# Mutating a nanobody against a DUF3781 domain-containing protein

The target is a DUF3781 domain-containing protein from a Hyphomicrobiales bacterium.

Target sequence: MDKQYLVIEDTKKLIAANFTNTEMGLVRIAKNLNLQEMDESEIVRHCHKIILSTPISKIKVRGKNYYLYSHEYLAVLTINRSSLGIITAKPYL

Starting nanobody, numbered sequentially like the target: EVQLLESGGGLVQPGGSLRLSCAASGRLSSNEKMAWFRQAPGKERELVSEINPFGYTDYADSVKGRFTISRDNSKNTLYLQMNSLKPEDTAVYYCNARSMLIDRGTDYWGQGTLVTVSS

The two are predicted to dock like this:
Amino acid sequence: MDKQYLVIEDTKKLIAANFTNTEMGLVRIAKNLNLQEMDESEIVRHCHKIILSTPISKIKVRGKNYYLYSHEYLAVLTINRSSLGIITAKPYL
Amino acid sequence: EVQLLESGGGLVQPGGSLRLSCAASGRLSSNEKMAWFRQAPGKERELVSEINPFGYTDYADSVKGRFTISRDNSKNTLYLQMNSLKPEDTAVYYCNARSMLIDRGTDYWGQGTLVTVSS
Repeated sequence: MDKQYLVIEDTKKLIAANFTNTEMGLVRIAKNLNLQEMDESEIVRHCHKIILSTPISKIKVRGKNYYLYSHEYLAVLTINRSSLGIITAKPYL
Repeated sequence: EVQLLESGGGLVQPGGSLRLSCAASGRLSSNEKMAWFRQAPGKERELVSEINPFGYTDYADSVKGRFTISRDNSKNTLYLQMNSLKPEDTAVYYCNARSMLIDRGTDYWGQGTLVTVSS
């Protein structure tokens, strides 16, 4: 395992432990992923599962954001790199 | 609408142990990060330990290895096991719950429980 892999693994651990949401962001995520029956805590837990299940090779850095492409959950999370706020989630095939 | 009530403080000799509890009354969502803070006389309130909804913990360097934070999900109760207590641990200990939804802006604090470590 090379040095870059260890840095990325630590970053994913930090995201999983410290990501944040907004109420409006959760409404948007629920609409985009068809999760409207879930309450706020269930949607946050869903985001956590997406983060943990996304392999580092599917985490892309572009500009201010991480993009986590989850095949398992058919979603891409957009996360601000500096604040670790989840901006949105969209369907992904 | 959420009230946090600490208990378990008291007087203990150096090297002793105490277990603090924080019971939440009212509706506390499962999205809160919970924490213990402490404040000694004349000092600023400082973070002792925190635990997020997913079980990730963090500790101040001064208590690492001696204190253990935990949460009972079924009772909505936060604990702090304090071992190897030192006089410098003397403080009022506060329970805190903070929403992880940053636009909600709510922050709940308990009244505090006094821990005195003295021979």

All structures and effects on binding described here are computed, not measured.

## Mutant 1: Y56K

Tyr56, in the binder's CDR2, rests against target Ala16, Ala17 and His48 and hydrogen-bonds to the histidine. With Y56K, the predicted hold of the binder on the target loosens. Lysine reaches only Ala17, probably because a thin, flexible chain cannot cover the surface a ring does. The starting design stays.

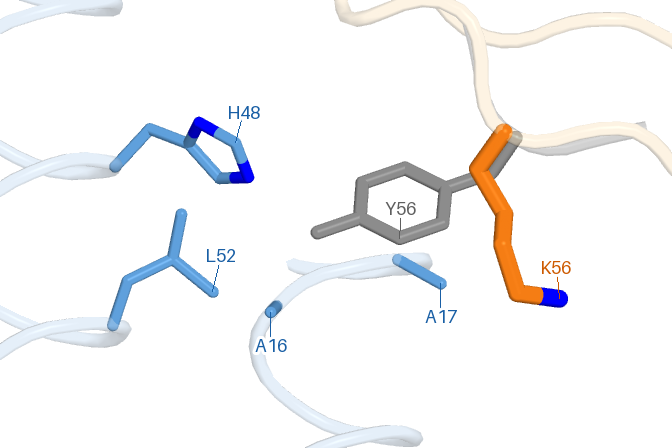
Y56K beside target Ala16, Ala17, His48 and Leu52, with the old side chain gray, the new one orange and target residues blue. Only one of the repeated predictions is pictured each time, with dashes for its possible hydrogen bonds; the description keeps to bonds found in a majority of the models.

## Mutant 2: K33H, N52I, L101Y

In the binder, Lys33 (CDR1) has no stable target contact, Asn52 (CDR2) hydrogen-bonds to the backbone of target Ala17, and Leu101 (CDR3) touches target Asn21 and Leu26. As a result of these three mutations, predicted affinity decreases sharply, and they are dropped. The binder cannot be placed reliably on the target. Isoleucine's side chain cannot hydrogen-bond and tyrosine may be too bulky, but the effects are inseparable.

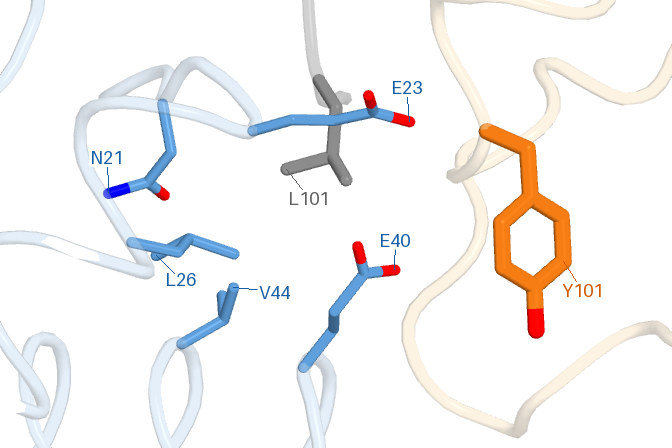
L101Y, overlaid on the earlier design's pose, near target Asn21, Glu23, Leu26, Glu40 and Val44.

## Mutant 3: S30A

Ser30, in CDR1, hydrogen-bonds to target Ser41. When introduced into this binder, S30A has essentially no effect on predicted binding. Alanine still touches Ser41, which suggests that the hydrogen bond adds little. Serine is retained.

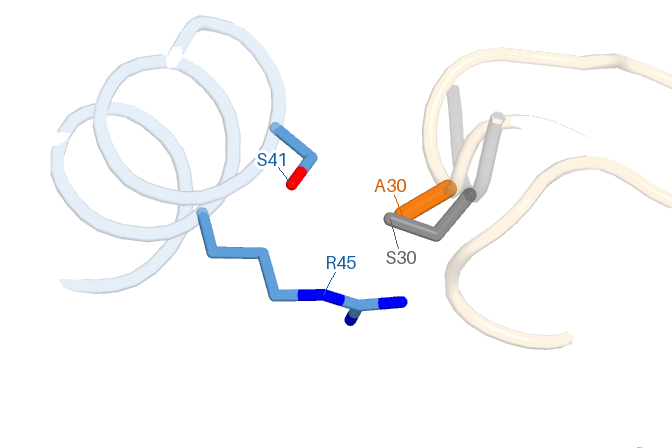
S30A near target Ser41 and Arg45.

## Mutant 4: D103E

Asp103, in CDR3, lies against target Thr22 and Glu23 and hydrogen-bonds to the Glu23 backbone, close to that residue's negative charge. The change is D103E, and the predicted hold is looser. Glutamate keeps the packing and the bond without the close approach of like charges, and binder Lys33 gains a hydrogen bond to target Asn18. These contacts do not explain the decline. Aspartate stays.

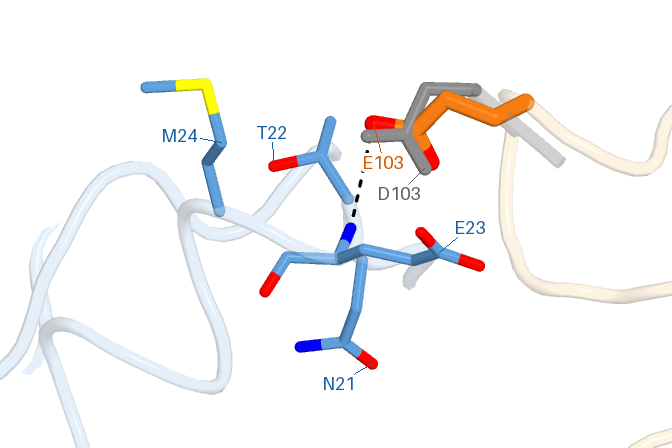
D103E near target Asn21, Thr22, Glu23 and Met24.

## Mutant 5: M100I

Met100, in CDR3, only grazes the target loop of Phe19, Thr20 and Asn21. With M100I, the modelled hold on the target tightens. The backbone of Ile100 now hydrogen-bonds to that of target Asn21. Binder Asn52 gains a bond to the target's Ala16 backbone, while binder Asn31 eases away from target Ser41. Isoleucine, branched at its beta carbon, favors an extended backbone and may set CDR3 up for this pairing. This becomes the best design so far.

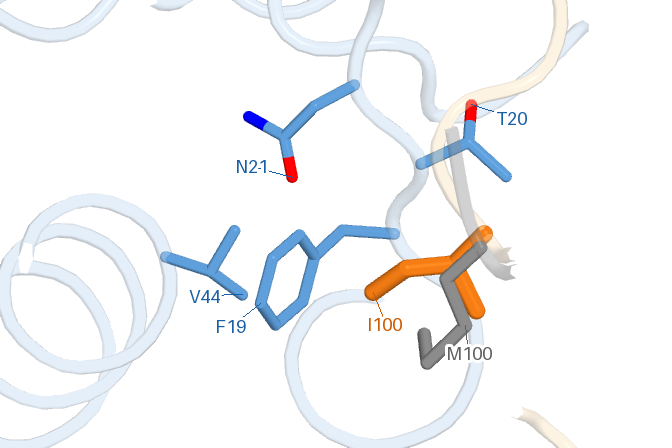
M100I near target Phe19, Thr20, Asn21 and Val44.

## Mutant 6: N31S, N52H, I102V

Binder Asn31 (CDR1) brushes target Glu40, Ser41 and Val44, and binder Asn52 bonds to the backbone of target Ala16 and Ala17. Ile102 (CDR3) touches target Thr20 and Thr22 and pairs backbones with Asn21. As a result of the three mutations, computed affinity decreases steeply, so none is kept. Ser31 makes no lasting contact, His52 loses the hydrogen bonds, and Val102 keeps its pairing but misses Thr22. Any of these losses could contribute.

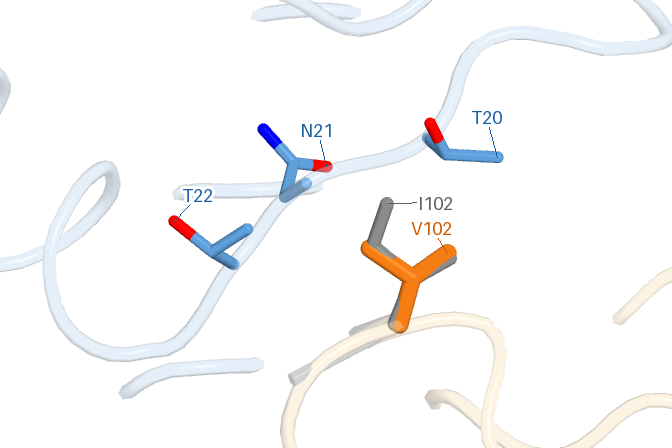
I102V near target Thr20, Asn21 and Thr22.

## Mutant 7: F54D, Y56W, D103W

Phe54, in CDR2, nestles among target Phe19, Val44, Arg45 and His48. Binder Tyr56 also meets His48, while Asp103 sits by target Thr22 and Glu23. When introduced into this binder, the three mutations severely impair predicted binding and are discarded. No trustworthy model of the complex emerges. Putting a charge into Phe54's largely hydrophobic site is a plausible cause, though either tryptophan could contribute.

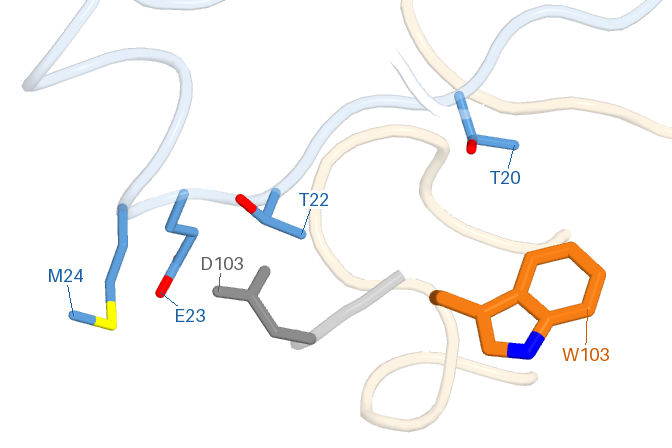
D103W, overlaid on the earlier design's pose, near target Thr20, Thr22, Glu23 and Met24.

## Mutant 8: D103S

Binder Asp103 touches target Thr22 and Glu23, placing one acid beside another. The change is D103S, and the predicted hold is much looser. Serine keeps the Thr22 contact and the bond to the Glu23 backbone but no longer packs against Glu23. Removing the charge is apparently not enough, and serine may be too small. The best design so far is unchanged.

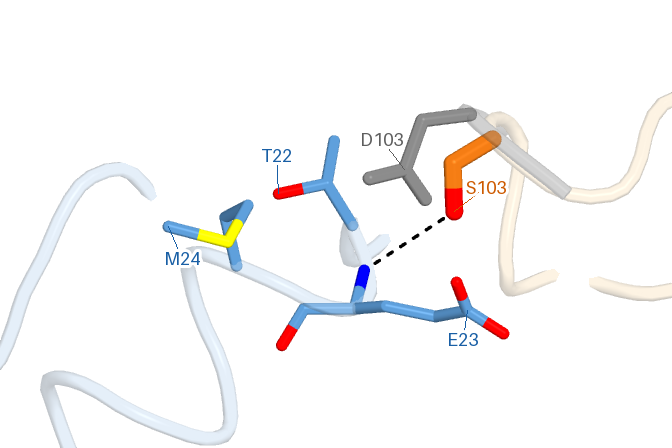
D103S near target Thr22, Glu23 and Met24.

## Mutant 9: S30N, N31P, Y56W

Binder Ser30 bonds to target Ser41, Asn31 makes glancing contacts nearby, and Tyr56 covers target Ala16, Ala17 and His48. With these three mutations, the predicted hold is about unchanged. Asn30 loses the hydrogen bond and Pro31 leans on target Val44. Trp56 preserves tyrosine's contacts and extends to target Lys13 and Leu52. The larger ring seems to fit, though gains and losses may cancel. The set is not adopted.

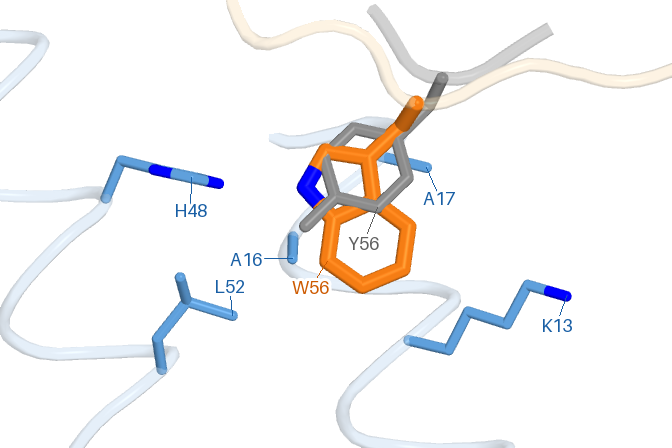
Y56W near target Lys13, Ala16, Ala17, His48 and Leu52.

## Mutant 10: N31H, Y56D, D103N

Binder Asn31 skims target Glu40, Ser41 and Val44, Tyr56 bonds to target His48, and Asp103 bonds to the backbone of target Glu23. As a result of the three mutations, expected affinity decreases greatly, and they are set aside. His31 remains marginal, Asp56 keeps tyrosine's partners, and binder Asp58 gains a bond to target Asn18. Asn103 retains only Thr22. Losing Glu23 may matter, as may replacing a ring with a charge at position 56.

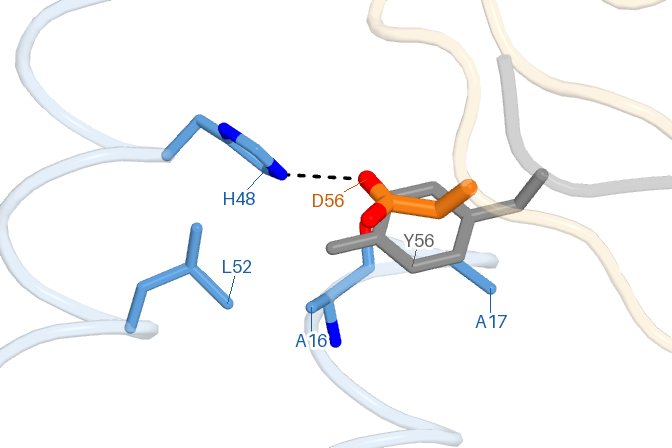
Y56D near target Ala16, Ala17, His48 and Leu52.

## Mutant 11: L101I

Binder Leu101 touches target Asn21 and Leu26. When introduced into this binder, L101I improves predicted binding. Isoleucine keeps both contacts and adds target Thr22, Glu23, Glu40 and Val44. Binder Asn31 now touches and hydrogen-bonds to target Ser41, and Ile100 settles against target Phe19. Leucine and isoleucine are isomers, so shape is the likely reason: branching nearer the backbone seems to seat CDR3 more snugly. L101I joins M100I in the best design so far.

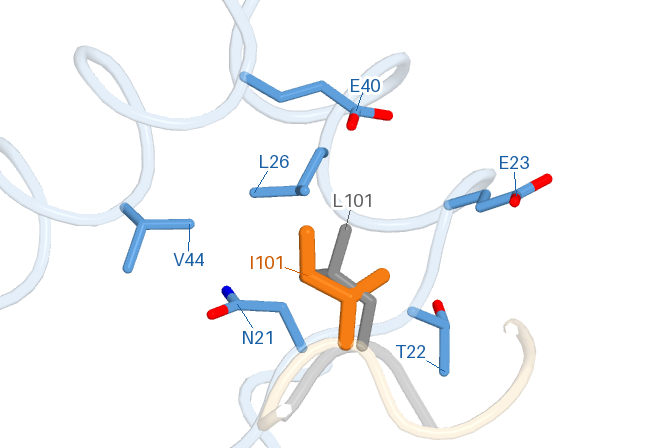
L101I among target Asn21, Thr22, Glu23, Leu26, Glu40 and Val44.

## Mutant 12: E50F, D103T, R104K

Glu50 (CDR2) hardly reaches target Asn18, binder Asp103 lies near the like-charged target Glu23, and Arg104 (CDR3) forms salt bridges with target Glu23 and Glu40. With all three changed, the predicted hold is tighter. Phe50 rests on target Ala17 and Lys104 preserves the salt bridges. Thr103 keeps aspartate's packing and backbone bond and adds a hydrogen bond to the Glu23 side chain. Threonine may offer bulk that serine lacked without aspartate's repulsion, but no mutation can be credited alone. All three are carried forward.

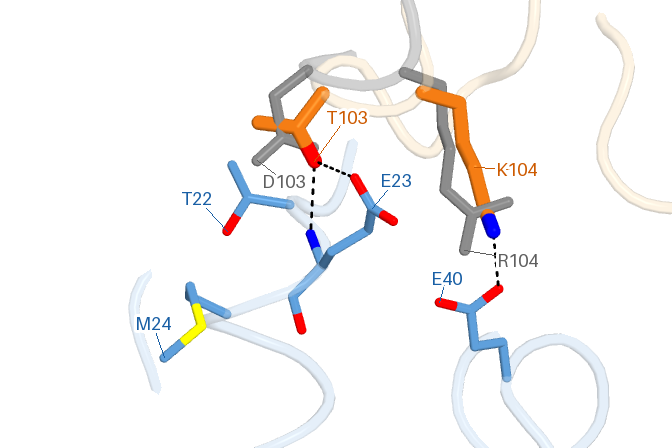
D103T and R104K near target Thr22, Glu23, Met24 and Glu40.

## Mutant 13: F54Y

Binder Phe54 sits against target Phe19, Val44, Arg45 and His48. With F54Y, the computed hold on the target loosens. Tyrosine loses Val44, and binder Tyr56 loses its hydrogen bond to His48. Accommodating the hydroxyl probably shifts the ring and disturbs its neighbor. Phenylalanine stays.

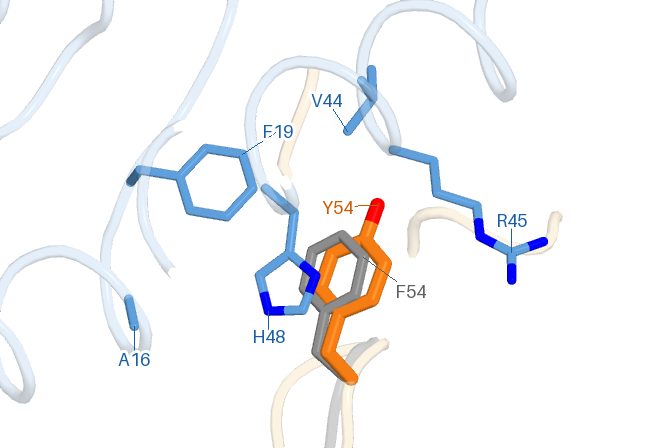
F54Y near target Ala16, Phe19, Val44, Arg45 and His48.

## Mutant 14: I102L

Binder Ile102 touches target Thr20 and Thr22 while pairing backbones with Asn21. As a result of I102L, predicted affinity decreases. Leucine keeps the pairing and Thr20 but misses Thr22, as valine did in mutant 6. Spanning both threonines seems to take isoleucine's combination of length and branching, and isoleucine is retained.

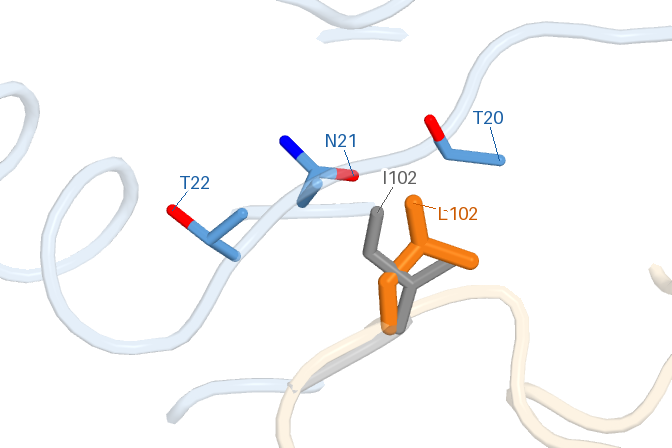
I102L near target Thr20, Asn21 and Thr22.

## Mutant 15: S30Y, Y56W, I101V

Binder Ser30 and Tyr56 hydrogen-bond to target Ser41 and His48, respectively, and Ile101 fills the space between the target's Asn21 and Val44. When introduced into this binder, the three mutations have no clear effect on predicted binding. Tyr30 only brushes Ser41. Trp56 again reaches target Lys13 and Leu52, keeping the bond to His48 but not the packing. Val101 loses only Val44, perhaps because it shares isoleucine's branching. The best design so far stands.

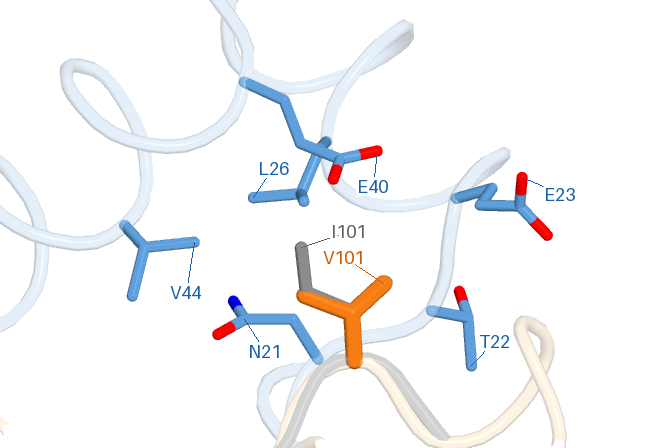
I101V among target Asn21, Thr22, Glu23, Leu26, Glu40 and Val44.

## Mutant 16: I101M

Binder Ile101 contacts target Asn21, Thr22, Glu23, Leu26, Glu40 and Val44. The change is I101M, and the predicted hold is far looser. The modelled binder finds no dependable placement, so new contacts cannot be read. Methionine is hydrophobic but long and unbranched, which suggests that this site needs a compact shape as well. Isoleucine remains.

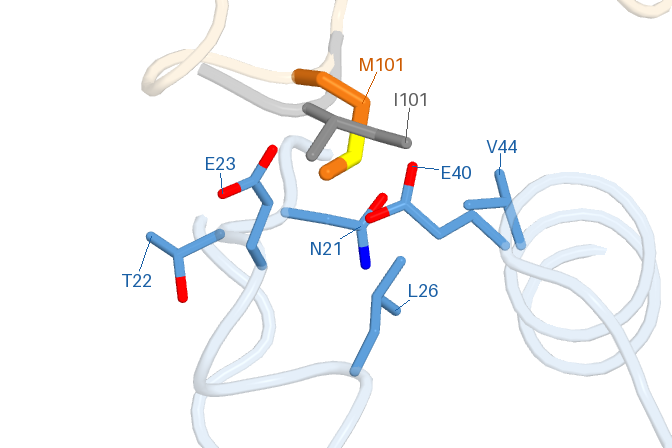
I101M near target Asn21, Thr22, Glu23, Leu26, Glu40 and Val44.

## Mutant 17: F54T

The ring of binder Phe54 spans target Phe19, Val44, Arg45 and His48. With F54T, the predicted hold loosens greatly. Threonine touches and hydrogen-bonds to His48 alone, while binder Tyr56 loses that residue entirely. Binder Lys33 gains a bond to target Asn18, but the new polar contacts apparently cannot replace the ring's packing. The mutation is dropped.

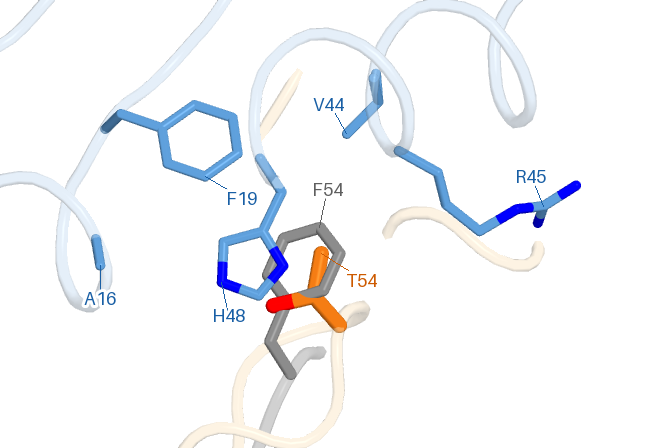
F54T near target Ala16, Phe19, Val44, Arg45 and His48.

## Mutant 18: F54L

Binder Phe54 presents a flat, nonpolar face to the same site, from target Phe19 to His48. As a result of F54L, modelled affinity decreases, though less than with threonine. Leucine keeps target Phe19, Arg45 and His48 but misses Val44, and binder Tyr56 again loses its hydrogen bond. Hydrophobic bulk seems to substitute only partly for the ring's shape. Phenylalanine is kept.

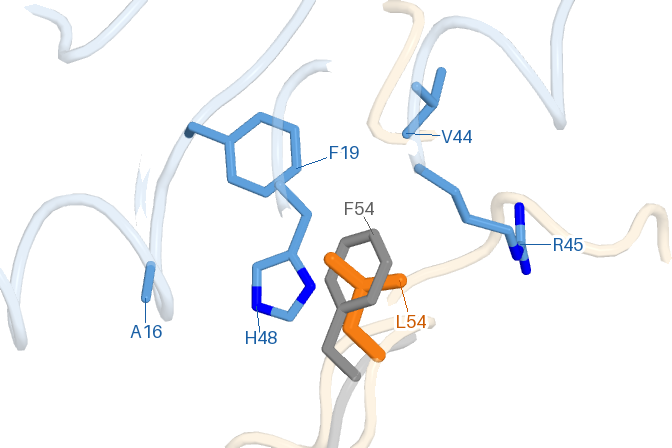
F54L near target Ala16, Phe19, Val44, Arg45 and His48.

## Mutant 19: N52E

Binder Asn52 touches target Ala17 and hydrogen-bonds to the backbone of Ala16 and Ala17. When introduced into this binder, N52E strongly impairs predicted binding and is not kept. Glutamate only grazes target Ala17 and Asn18. Binder Tyr56 loses Ala16 and its bond to His48, and binder Ser30 loses its bond to target Ser41. Asparagine's short amide can donate hydrogen bonds to backbone carbonyls, whereas a longer carboxylate cannot, which probably unsettles the whole patch.

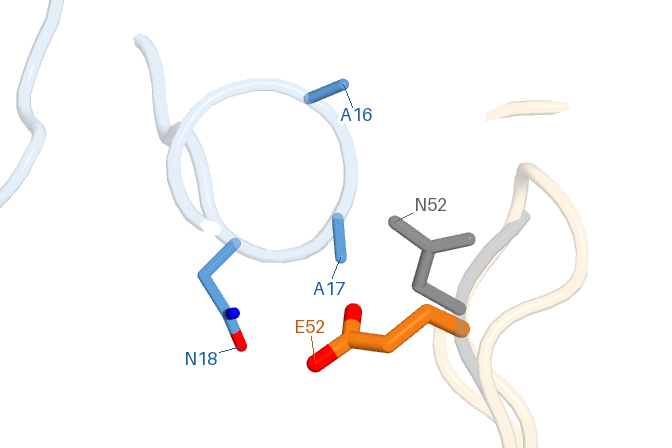
N52E near target Ala16, Ala17 and Asn18.

## The final design

The best design overall is mutant 12, carrying E50F, M100I, L101I, D103T and R104K. It is predicted to bind far better than the starting nanobody, and its interface is modelled with confidence.

Final sequence: EVQLLESGGGLVQPGGSLRLSCAASGRLSSNEKMAWFRQAPGKERELVSFINPFGYTDYADSVKGRFTISRDNSKNTLYLQMNSLKPEDTAVYYCNARSIIITKGTDYWGQGTLVTVSS

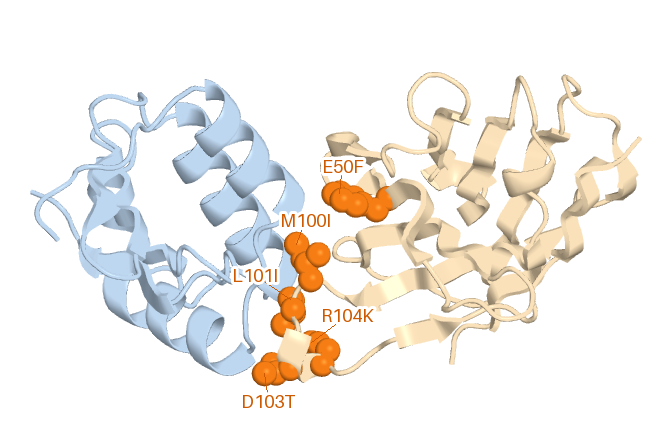
The final complex, with the target pale blue, the binder pale orange and side chains that differ from the start as orange spheres.

## What this target wants from a binder

In CDR3, the predictions favor compact, beta-branched residues along the target's Phe19 to Thr22 loop. Isoleucines at binder positions 100 and 102 pair backbones with target Asn21, and Ile101 reaches across to target Leu26 and Val44. Thr103 hydrogen-bonds to target Glu23, and a positive charge at 104 bridges target Glu23 and Glu40. The support for Thr103, Lys104 and Phe50 is joint.

In CDR2, the predictions favor asparagine at 52 for the backbone of target Ala16 and Ala17, and phenylalanine at 54 for the site around target Phe19 and Val44. Position 56 suits an aromatic residue that can hydrogen-bond to target His48: tyrosine, or possibly tryptophan. CDR1 positions 30 and 31 appear more forgiving.

The predictions disfavor glutamate at 52, tyrosine, leucine or threonine at 54, lysine at 56, methionine at 101, leucine at 102, and serine or glutamate at 103. Even conservative swaps can weaken predicted binding here, so a side chain's shape deserves as much attention as its chemical class.